# Side-chain substitutions in an antibody Fv against a DUF2958 domain-containing protein

The target, a DUF2958 domain-containing protein: MQLITDEIRRQLPPLYTTENTSDPVAWVKYFTPDSSWTWYAAEFDGQDTFFGLVQGLEEELGYFSLAELQQARGPSGLPIERDLHFQPTPLSQLRQRIRT

The starting Fv, numbered sequentially along each chain: VH: EVQLQESGPSLVKPSQTLSLTCSVTGDSIRRRNWSWIRKFPGNKLEYMGYISFNGKTYYHPSLKSRISITRDTSKNQYYLQLNSVTTEDTATYYCASNFMRVWGAGTTVTVSS VL: DIVLTQSPATLSVTPGDSVSLSCRASQSVDFFLHWYQQKSHESPRLLIKYAAASLSGIPSRFSGSGSGTDFTLSINSVETEDFGMYFCQQSGASPRTFGGGTKLEIK

In silico complex, binder last:
């Protein structure tokens, strides 16, 4: 499965575009089919670097790599997938999904 | 490119409070989670905790009663405070970016009389 | 806490040798196992993320494998600059923990 398409490249604004936005929008969701981690991308540099929200061990905002996600394989050997049904969603609505 | 630099005293007396600063350049501290890690003599590494992009903190359970991580977004700095130190807190202290991808150079702190 | 056990504790090799470093977790961390190198008087350097993901700027002689509880860092044809400490680190469960390290030293 492709994690990045021409449509997604057009949708994702460049890095730092949402720096002064109170509630950036995530345009893309990546997830582990055989684990519990999720990456929501709000910005992309066109090549490798996303800025966004990662929900895994804890909730972390920051930068993550397309190439690293493409190479990752879970315990059953499954690659990271793109959620084809994900609708653009403000990050504030996504932060409430982590419970500890 | 983000860069981190630790600063603070190299010598602290037992029972005092250890205070360190991490100065960040190349990105706003508001855009990431930021961590503190320490390395003891003998090469044992301990993840101490983080301050999140929205100011929420996580602390390692063994340190919870003594540790505080704070930030000043106007100075682009975040801070470690460790109360009531003993000689067992002697270590090299590192600050690090989200996911421990980029580390500072580290600062060695000795706790001694 | 998840305990990461690294073996061997010390590995003495000649430049040009190929080596494997082991990291075993006390319970599954899926693929959330990362490798760092630390040379004397330097900060740790991320080598491998997500068990096996290659990183920009890291020599291709470094590779990782494994999932769940058993992980390996491989160095194909060790170079003189590779001597130092190697740590594994897990982010599959809280708190994040590190292995005790493997020292790679010249024979």
């Amino acid at each position: 499965m492709q994690l990045i398409t021409d449509e997604i490249r057009r949708q994702l604004p460049p890095l730092y575009t949402t720096e002064n936005t109170s509630d950036p929008v995530a345009w893309v969701k990546y997830f582990t089919p055989d684990s519990s981690w999720t990456w929501y991308a709000a910005e992309f540099d066109g090549q490798d670097t996303f800025f966004g929200l990662v929900q895994g061990l804890e909730e972390e905002l920051g930068y993550f790599s397309l190439a690293e996600l493409q190479q990752a394989r879970g315990p059953s050997g499954l690659p990271i997938e793109r959620d084809l049904h994900f609708q653009p969603t403000p990050l504030s609505q996504l932060r409430q999904r982590i419970r500890t | 490119e983000v860069q981190l630099q630790e600063s603070g005293p190299s010598l602290v007396k037992p029972s005092q409070t250890l205070s360190l600063t991490c100065s960040v350049t190349g990105d706003s501290i508001r855009r990431r989670n930021w961590s503190w890690i320490r390395k003891f003599p003998g090469n044992k590494l301990e993840y101490m905790g983080y301050i999140s992009f929205n100011g929420k903190t996580y602390y390692h359970p063994s340190l919870k009663s003594r540790i505080s991580i704070t930030r000043d977004t106007s100075k682009n700095q975040y801070y470690l405070q460790l109360n009531s130190v003993t000689t067992e807190d002697t270590a090299t202290y590192y600050c690090a970016s989200n996911f421990m991808r980029v580390w500072g150079a580290g600062t060695t702190v000795t706790v001694s009389s | 806490d998840i305990v990461l056990t690294q073996s061997p504790a010390t590995l003495s090799v000649t430049p040009g040798d190929s080596v494997s470093l082991s990291c075993r977790a006390s319970q599954s961390v899926d693929f959330f196992l990362h490798w760092y190198q630390q040379k004397s008087h330097e900060s740790p350097r991320l080598l491998i993320k997500y068990a096996a993901a290659s990183l920009s700027g890291i020599p291709s002689r470094f590779s990782g494998s494994g999932s769940g509880t058993d992980f390996t860092l491989s160095i194909n044809s060790v170079e003189t600059e590779d001597f130092g400490m190697y740590f594994c680190q897990q982010s599959g469960a809280s708190p994040r923990t590190f292995g005790g390290g493997t020292k790679l030293e010249i024979k």

All structures and binding effects here are computed, and none has been tested experimentally.

## Heavy N98D

The template, meaning the best design so far, is initially the starting Fv. Its heavy N98, in CDR-H3, rests against target G62 and hydrogen-bonds to the backbone of target Y63. Would N98D leave the Fv a weaker or a stronger partner for the target?

Result: Neither, by prediction, so the template stays. Aspartate, similar in size and shape, keeps the hydrogen bond, while heavy F99 takes over the contact with target G62.

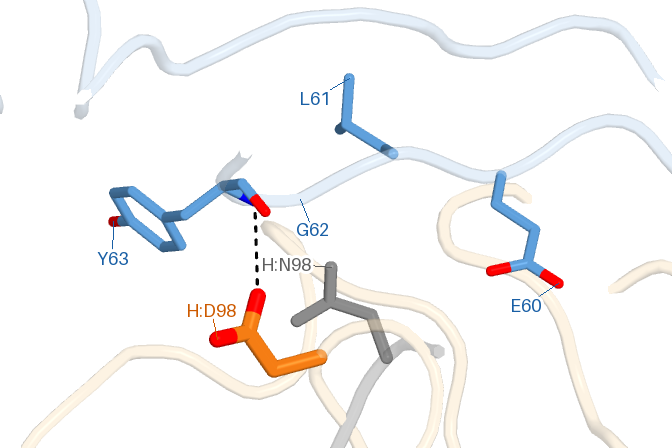
Heavy N98D beside target E60, L61, G62 and Y63, with the old side chain gray, the new one orange and the target blue. In every panel, a dashed line is a polar contact in that particular model; the text counts only contacts that most of the models share.

## Heavy N33P

Heavy N33, in CDR-H1, touches target E60 and hydrogen-bonds to the backbone of target E59, while its own backbone pairs with that of target L61. How does N33P affect the bound state?

Result: The modelled complex is destabilised. Proline still touches target E60, but both hydrogen bonds disappear, and heavy F53 and F99 lose some packing. With no backbone NH or polar side chain, proline is probably a poor partner for this target strand.

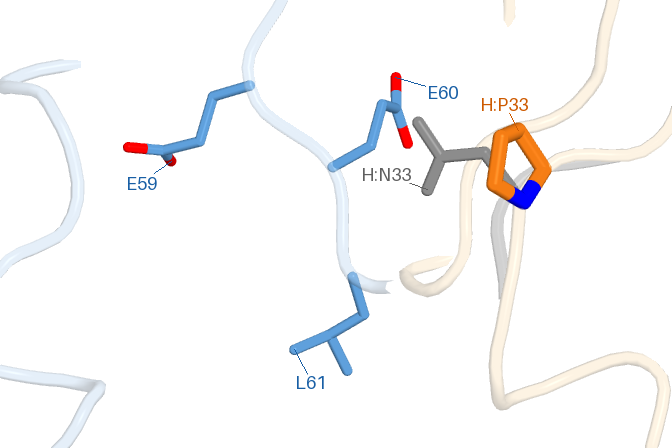
Heavy N33P beside target E59, E60 and L61.

## Heavy N33D

N33D puts a negative charge where heavy N33 meets target E59, E60 and L61. What happens to recognition?

Result: Predicted recognition suffers. The model cannot place this variant reliably, so its contacts are unknown. Aspartate lacks asparagine's side-chain hydrogen-bond donor and may be repelled by the nearby glutamates.

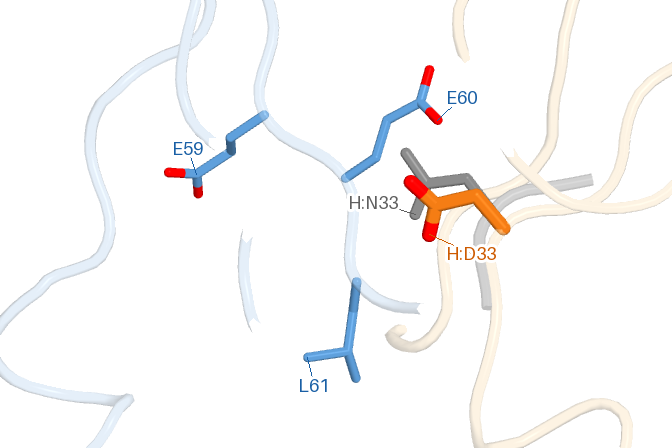
Heavy N33D with target E59, E60 and L61.

## Heavy N33K

N33K puts a positive charge at the same site, where asparagine bonds to the target backbone. Would this help or hurt binding?

Result: It is predicted to hurt. Lysine forms salt bridges with target E58 and E60, but the backbone bonds vanish, as does the bridge from light R96 to target E60. Asparagine's hydrogen bonds seem worth more than charge complementarity, and heavy N33 stays.

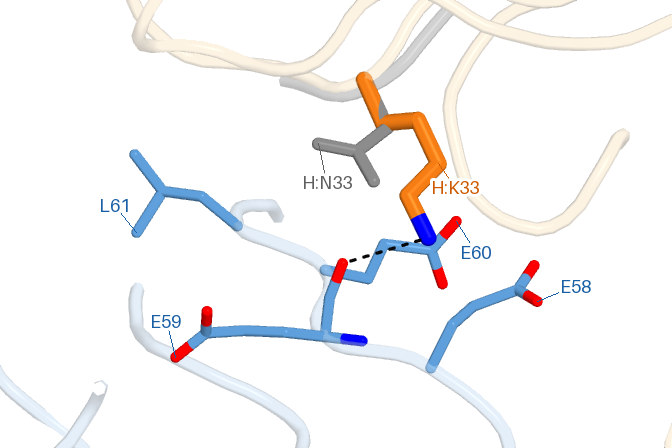
Heavy N33K near target E58, E59, E60 and L61.

## Light F31L

Light F31, in CDR-L1, lies against target T32, A72, R73 and G74. What does F31L do to the complex?

Result: The complex is predicted to be more stable, and F31L enters the template. Leucine stays against target R73 and G74, and neighbouring light D30 gains packing with target S35. A smaller hydrophobic side chain may let the loop settle more comfortably.

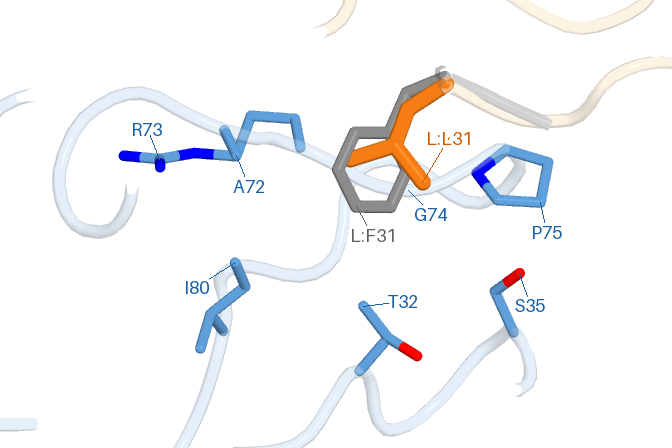
Light F31L among target T32, S35, A72, R73 and G74.

## Heavy R31E

Heavy R31, in CDR-H1, forms a salt bridge with target E43, hydrogen-bonds to target Y63 and leans on target Y16 and F51. How does R31E affect recognition?

Result: Computed recognition suffers badly, and no dependable binding arrangement emerges. Glutamate probably cannot replace arginine's reach and positive charge, and it may also repel target E43.

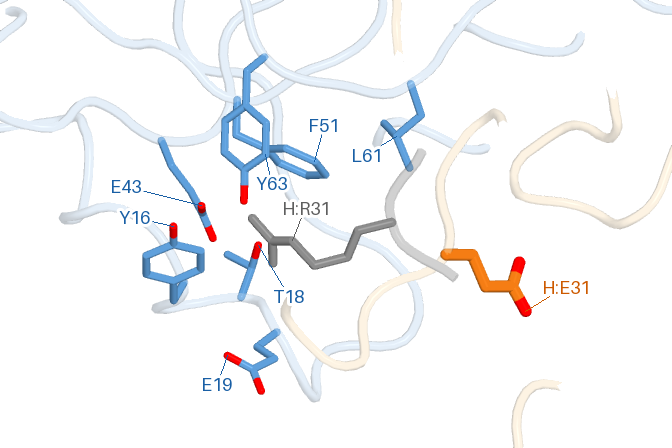
Heavy R31E near target Y16, E43, F51 and Y63.

## Light A93F

Light A93, in CDR-L3, only grazes target L57. Would A93F strengthen or weaken binding?

Result: Predicted binding weakens, so alanine stays. The much larger ring still only brushes target L57. It adds no evident packing, though the contacts do not explain the decline.

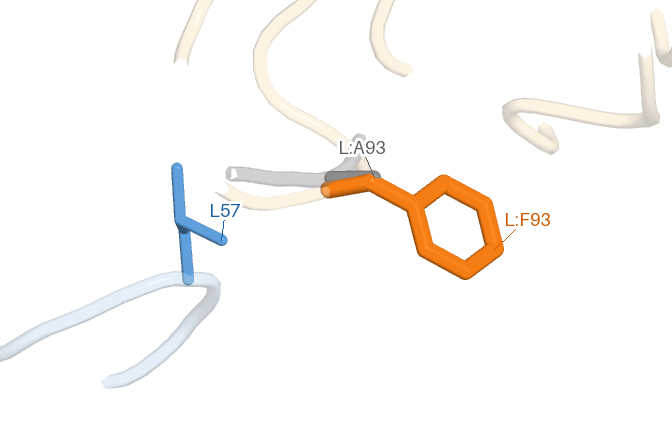
Light A93F beside target L57.

## Heavy N98S

In the current template, heavy N98 rests against target G62. How does N98S change the bound state?

Result: The modelled bound state is stabilised, and N98S joins the template. Serine hydrogen-bonds to the backbone of target L61. Heavy N33 also gains a bond to that backbone, and heavy F99 gains contact with target G62. A shorter polar side chain may let both loops fit the strand more closely.

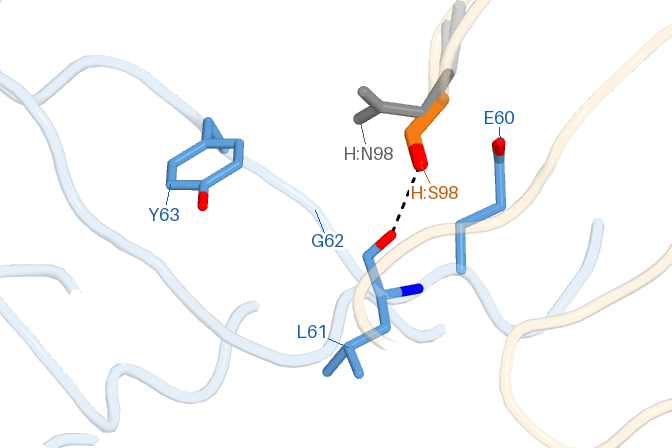
Heavy N98S beside target E60, L61, G62 and Y63.

## Heavy S98Y

Heavy S98 now hydrogen-bonds to the backbone of target L61. What does S98Y mean for recognition?

Result: Predicted recognition falls sharply, with no trustworthy model of the complex. Serine, asparagine and aspartate can all be accommodated here, so tyrosine is probably too bulky. Serine stays.

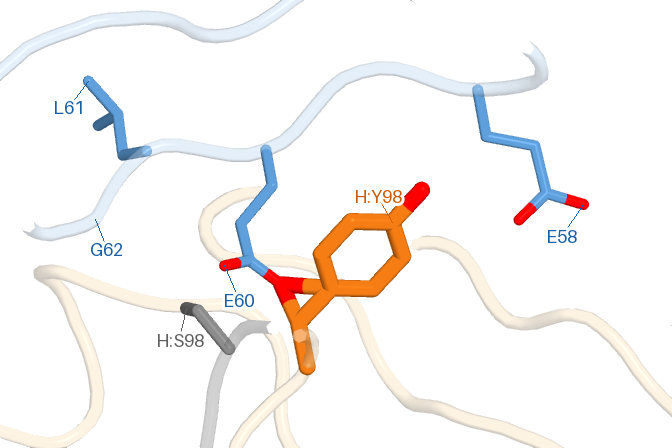
Heavy S98Y near target E60, L61 and G62.

## Light Y50K

Light Y50, in CDR-L2, sits against target W39, E68 and A72 and hydrogen-bonds to target W39. Would Y50K tighten or loosen the Fv's hold on the target?

Result: The hold is predicted to loosen greatly, and the Fv's position becomes uncertain. Lysine could in principle pair with target E68, but probably cannot replace a broad ring and its hydroxyl. Tyrosine stays.

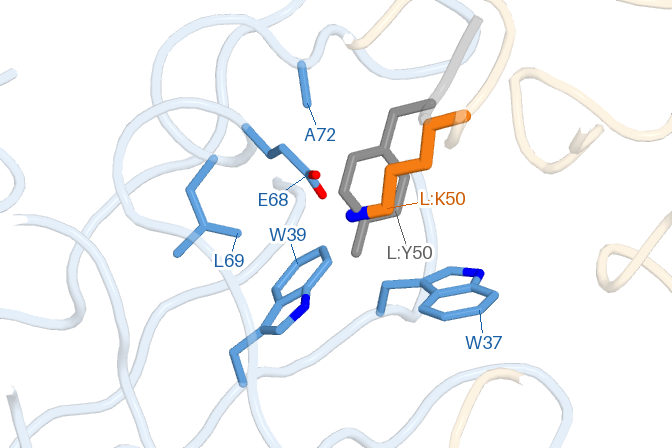
Light Y50K among target W37, W39, E68 and A72.

## Heavy R31N

R31N offers a short, neutral side chain where heavy R31 reaches target Y16, E43, F51 and Y63. How does the complex respond?

Result: It is predicted to be strongly destabilised, and cannot be modelled reliably. Since a neutral replacement fares badly, just as an acidic one does, arginine's own length and charge probably matter. Heavy R31 stays.

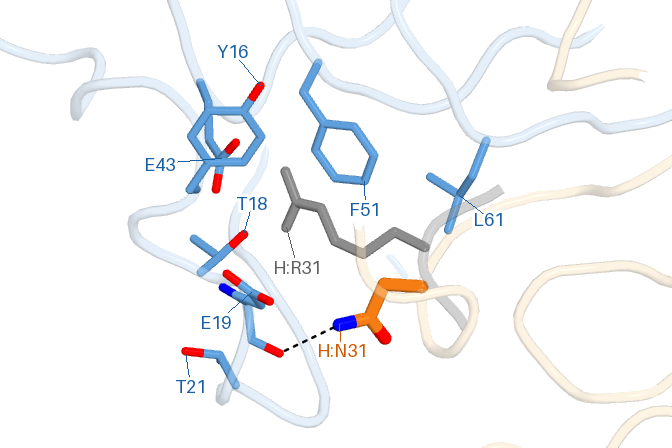
Heavy R31N near target Y16, E43 and F51.

## Light L31I

In the current template, light L31 contacts target A72, R73 and G74. Does its isomer, through L31I, alter recognition?

Result: Modelled recognition declines, so leucine stays. Isoleucine keeps target R73 and G74 but loses A72, and light D30 loses its packing with target S35. Branching next to the backbone may suit this loop less well.

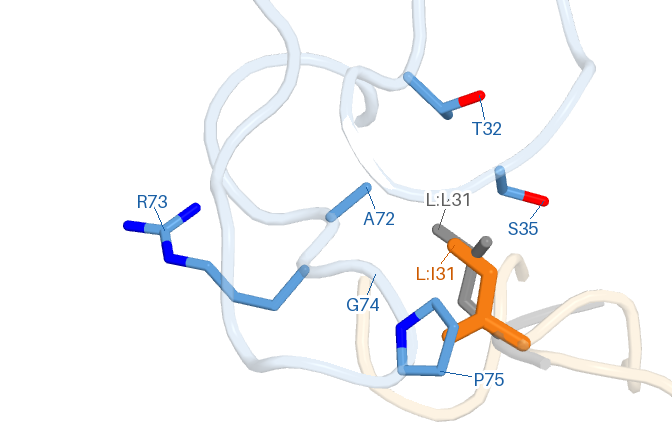
Light L31I among target S35, A72, R73 and G74.

## Heavy Y50R

Heavy Y50, in CDR-H2, rests against target E58. Would Y50R help or hurt binding?

Result: It is predicted to hurt greatly, so tyrosine stays. Arginine keeps the contact and adds a salt bridge with target E58, while light F32 shifts from target S35 to W39. The contacts do not explain so large a drop, but a new salt bridge is no guarantee of improvement.

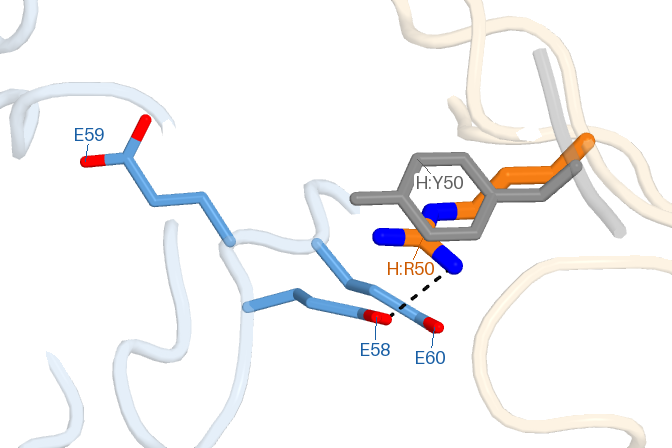
Heavy Y50R beside target E58, E59 and E60.

## Heavy F53M

Heavy F53, in CDR-H2, nestles against target L53, L61 and R95. What is the impact of F53M on the bound state?

Result: The computed complex is much less stable, so phenylalanine stays. Methionine reaches only target L61, and heavy N33 loses a hydrogen bond to that residue's backbone. A flexible chain probably cannot cover this patch as a flat ring does.

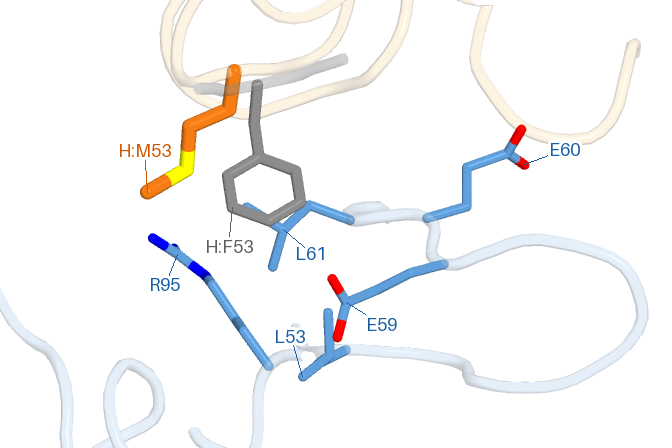
Heavy F53M among target L53, L61 and R95.

## Heavy R32Q

Heavy R32, in CDR-H1, lies against target Y63. How does R32Q affect recognition?

Result: Predicted recognition improves greatly, and R32Q enters the template. Glutamine keeps target Y63 and also touches G62. Arginine had no salt bridge to lose, and a shorter, neutral side chain may fit the strand better, although the small change in contacts hardly accounts for the size of the gain.

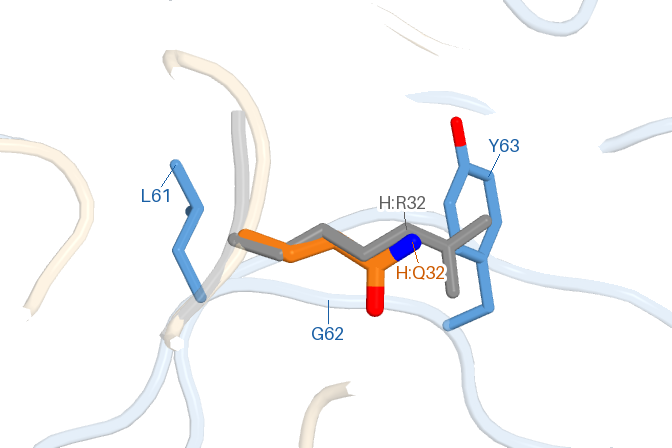
Heavy R32Q beside target L61, G62 and Y63.

## Heavy F99R

Heavy F99, in CDR-H3, covers target V54, E60, G62 and Y63, and its backbone hydrogen-bonds to target E60. Would F99R strengthen or weaken binding?

Result: Predicted binding is far weaker, so phenylalanine stays. Arginine keeps target V54 and E60 and bonds to the backbone of target Y63, but no longer packs against G62 or Y63. Heavy N33, heavy Y50 and light Y50 lose hydrogen bonds, while other contacts form. Burying a charge in place of a hydrophobic ring is a likely cost.

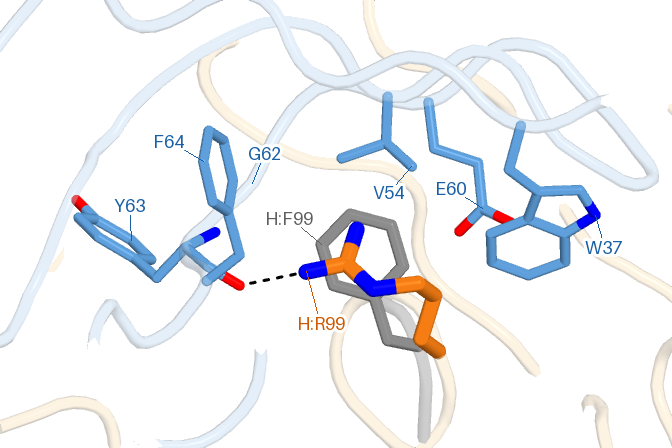
Heavy F99R among target V54, E60, G62 and Y63.

## Light S91N

Light S91, in CDR-L3, touches target W37. How does S91N affect the complex?

Result: Its predicted stability is about the same, and the template keeps serine. Asparagine also touches target W37, while light R96 loses contact with target L57. Either small polar residue appears to fit.

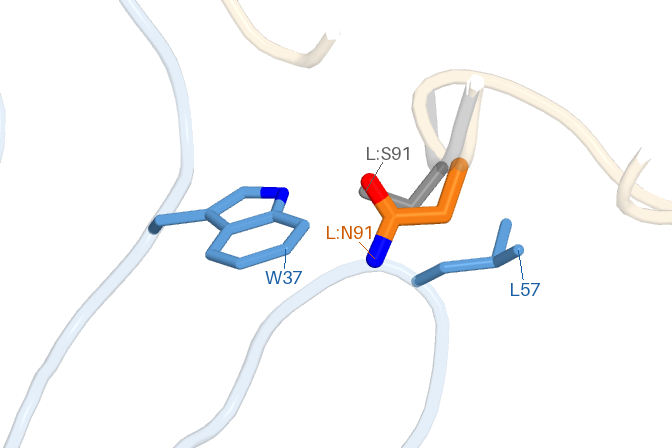
Light S91N near target W37 and L57.

## Light S54T

Light S54, in CDR-L2, hydrogen-bonds through its backbone to target Q71. What does S54T do for recognition?

Result: Modelled recognition looks essentially the same, so serine stays. Threonine keeps the backbone bond and adds a side-chain bond to target Q71, which may gain little over bonding to water.

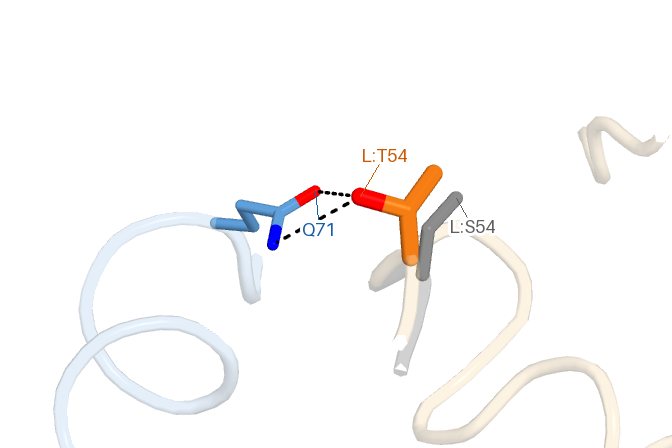
Light S54T beside target Q71.

## The final design

The best design carries heavy R32Q/N98S and light F31L. It is predicted to bind far better than the starting Fv, with a confidently modelled interface.

Its sequence: VH: EVQLQESGPSLVKPSQTLSLTCSVTGDSIRRQNWSWIRKFPGNKLEYMGYISFNGKTYYHPSLKSRISITRDTSKNQYYLQLNSVTTEDTATYYCASSFMRVWGAGTTVTVSS VL: DIVLTQSPATLSVTPGDSVSLSCRASQSVDLFLHWYQQKSHESPRLLIKYAAASLSGIPSRFSGSGSGTDFTLSINSVETEDFGMYFCQQSGASPRTFGGGTKLEIK

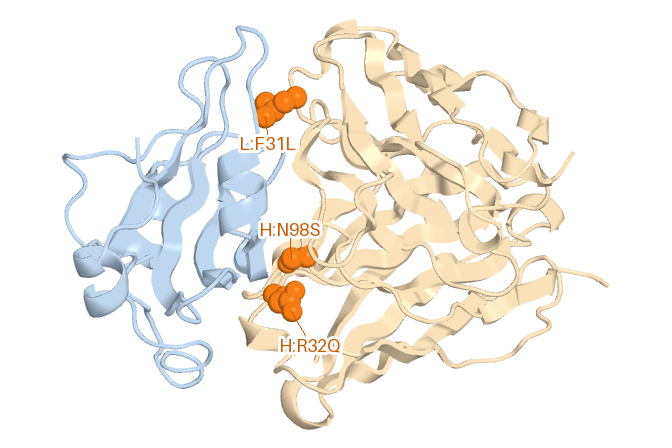
The final complex, with the target pale blue, the binder pale orange and side chains that differ from the start as orange spheres.

## What this target wants

The predictions favor a close fit along the target strand from E59 to Y63, using neutral polar side chains: glutamine at heavy 32, asparagine at heavy 33 and serine at heavy 98. The last two hydrogen-bond to the target backbone. Heavy 31 calls for arginine, which reaches target E43 and the aromatic residues around it.

They also favor rings at heavy F53 against target L53, L61 and R95, heavy F99 over target V54 and G62, heavy Y50 beside target E58, and light Y50 against target W39. At light 31, leucine is preferred to phenylalanine or isoleucine. Light 54 and 91 tolerate the conservative changes tried. Salt bridges from heavy R101 to target E68 and light R96 to target E60 round out the modelled interface, though neither position was varied.

The models argue against bulk at heavy 98 or light 93, proline or charge at heavy 33, and trading an interface ring for lysine or arginine. The binding site is rich in glutamate, yet every added positive charge lowers predicted binding, even when it forms a salt bridge.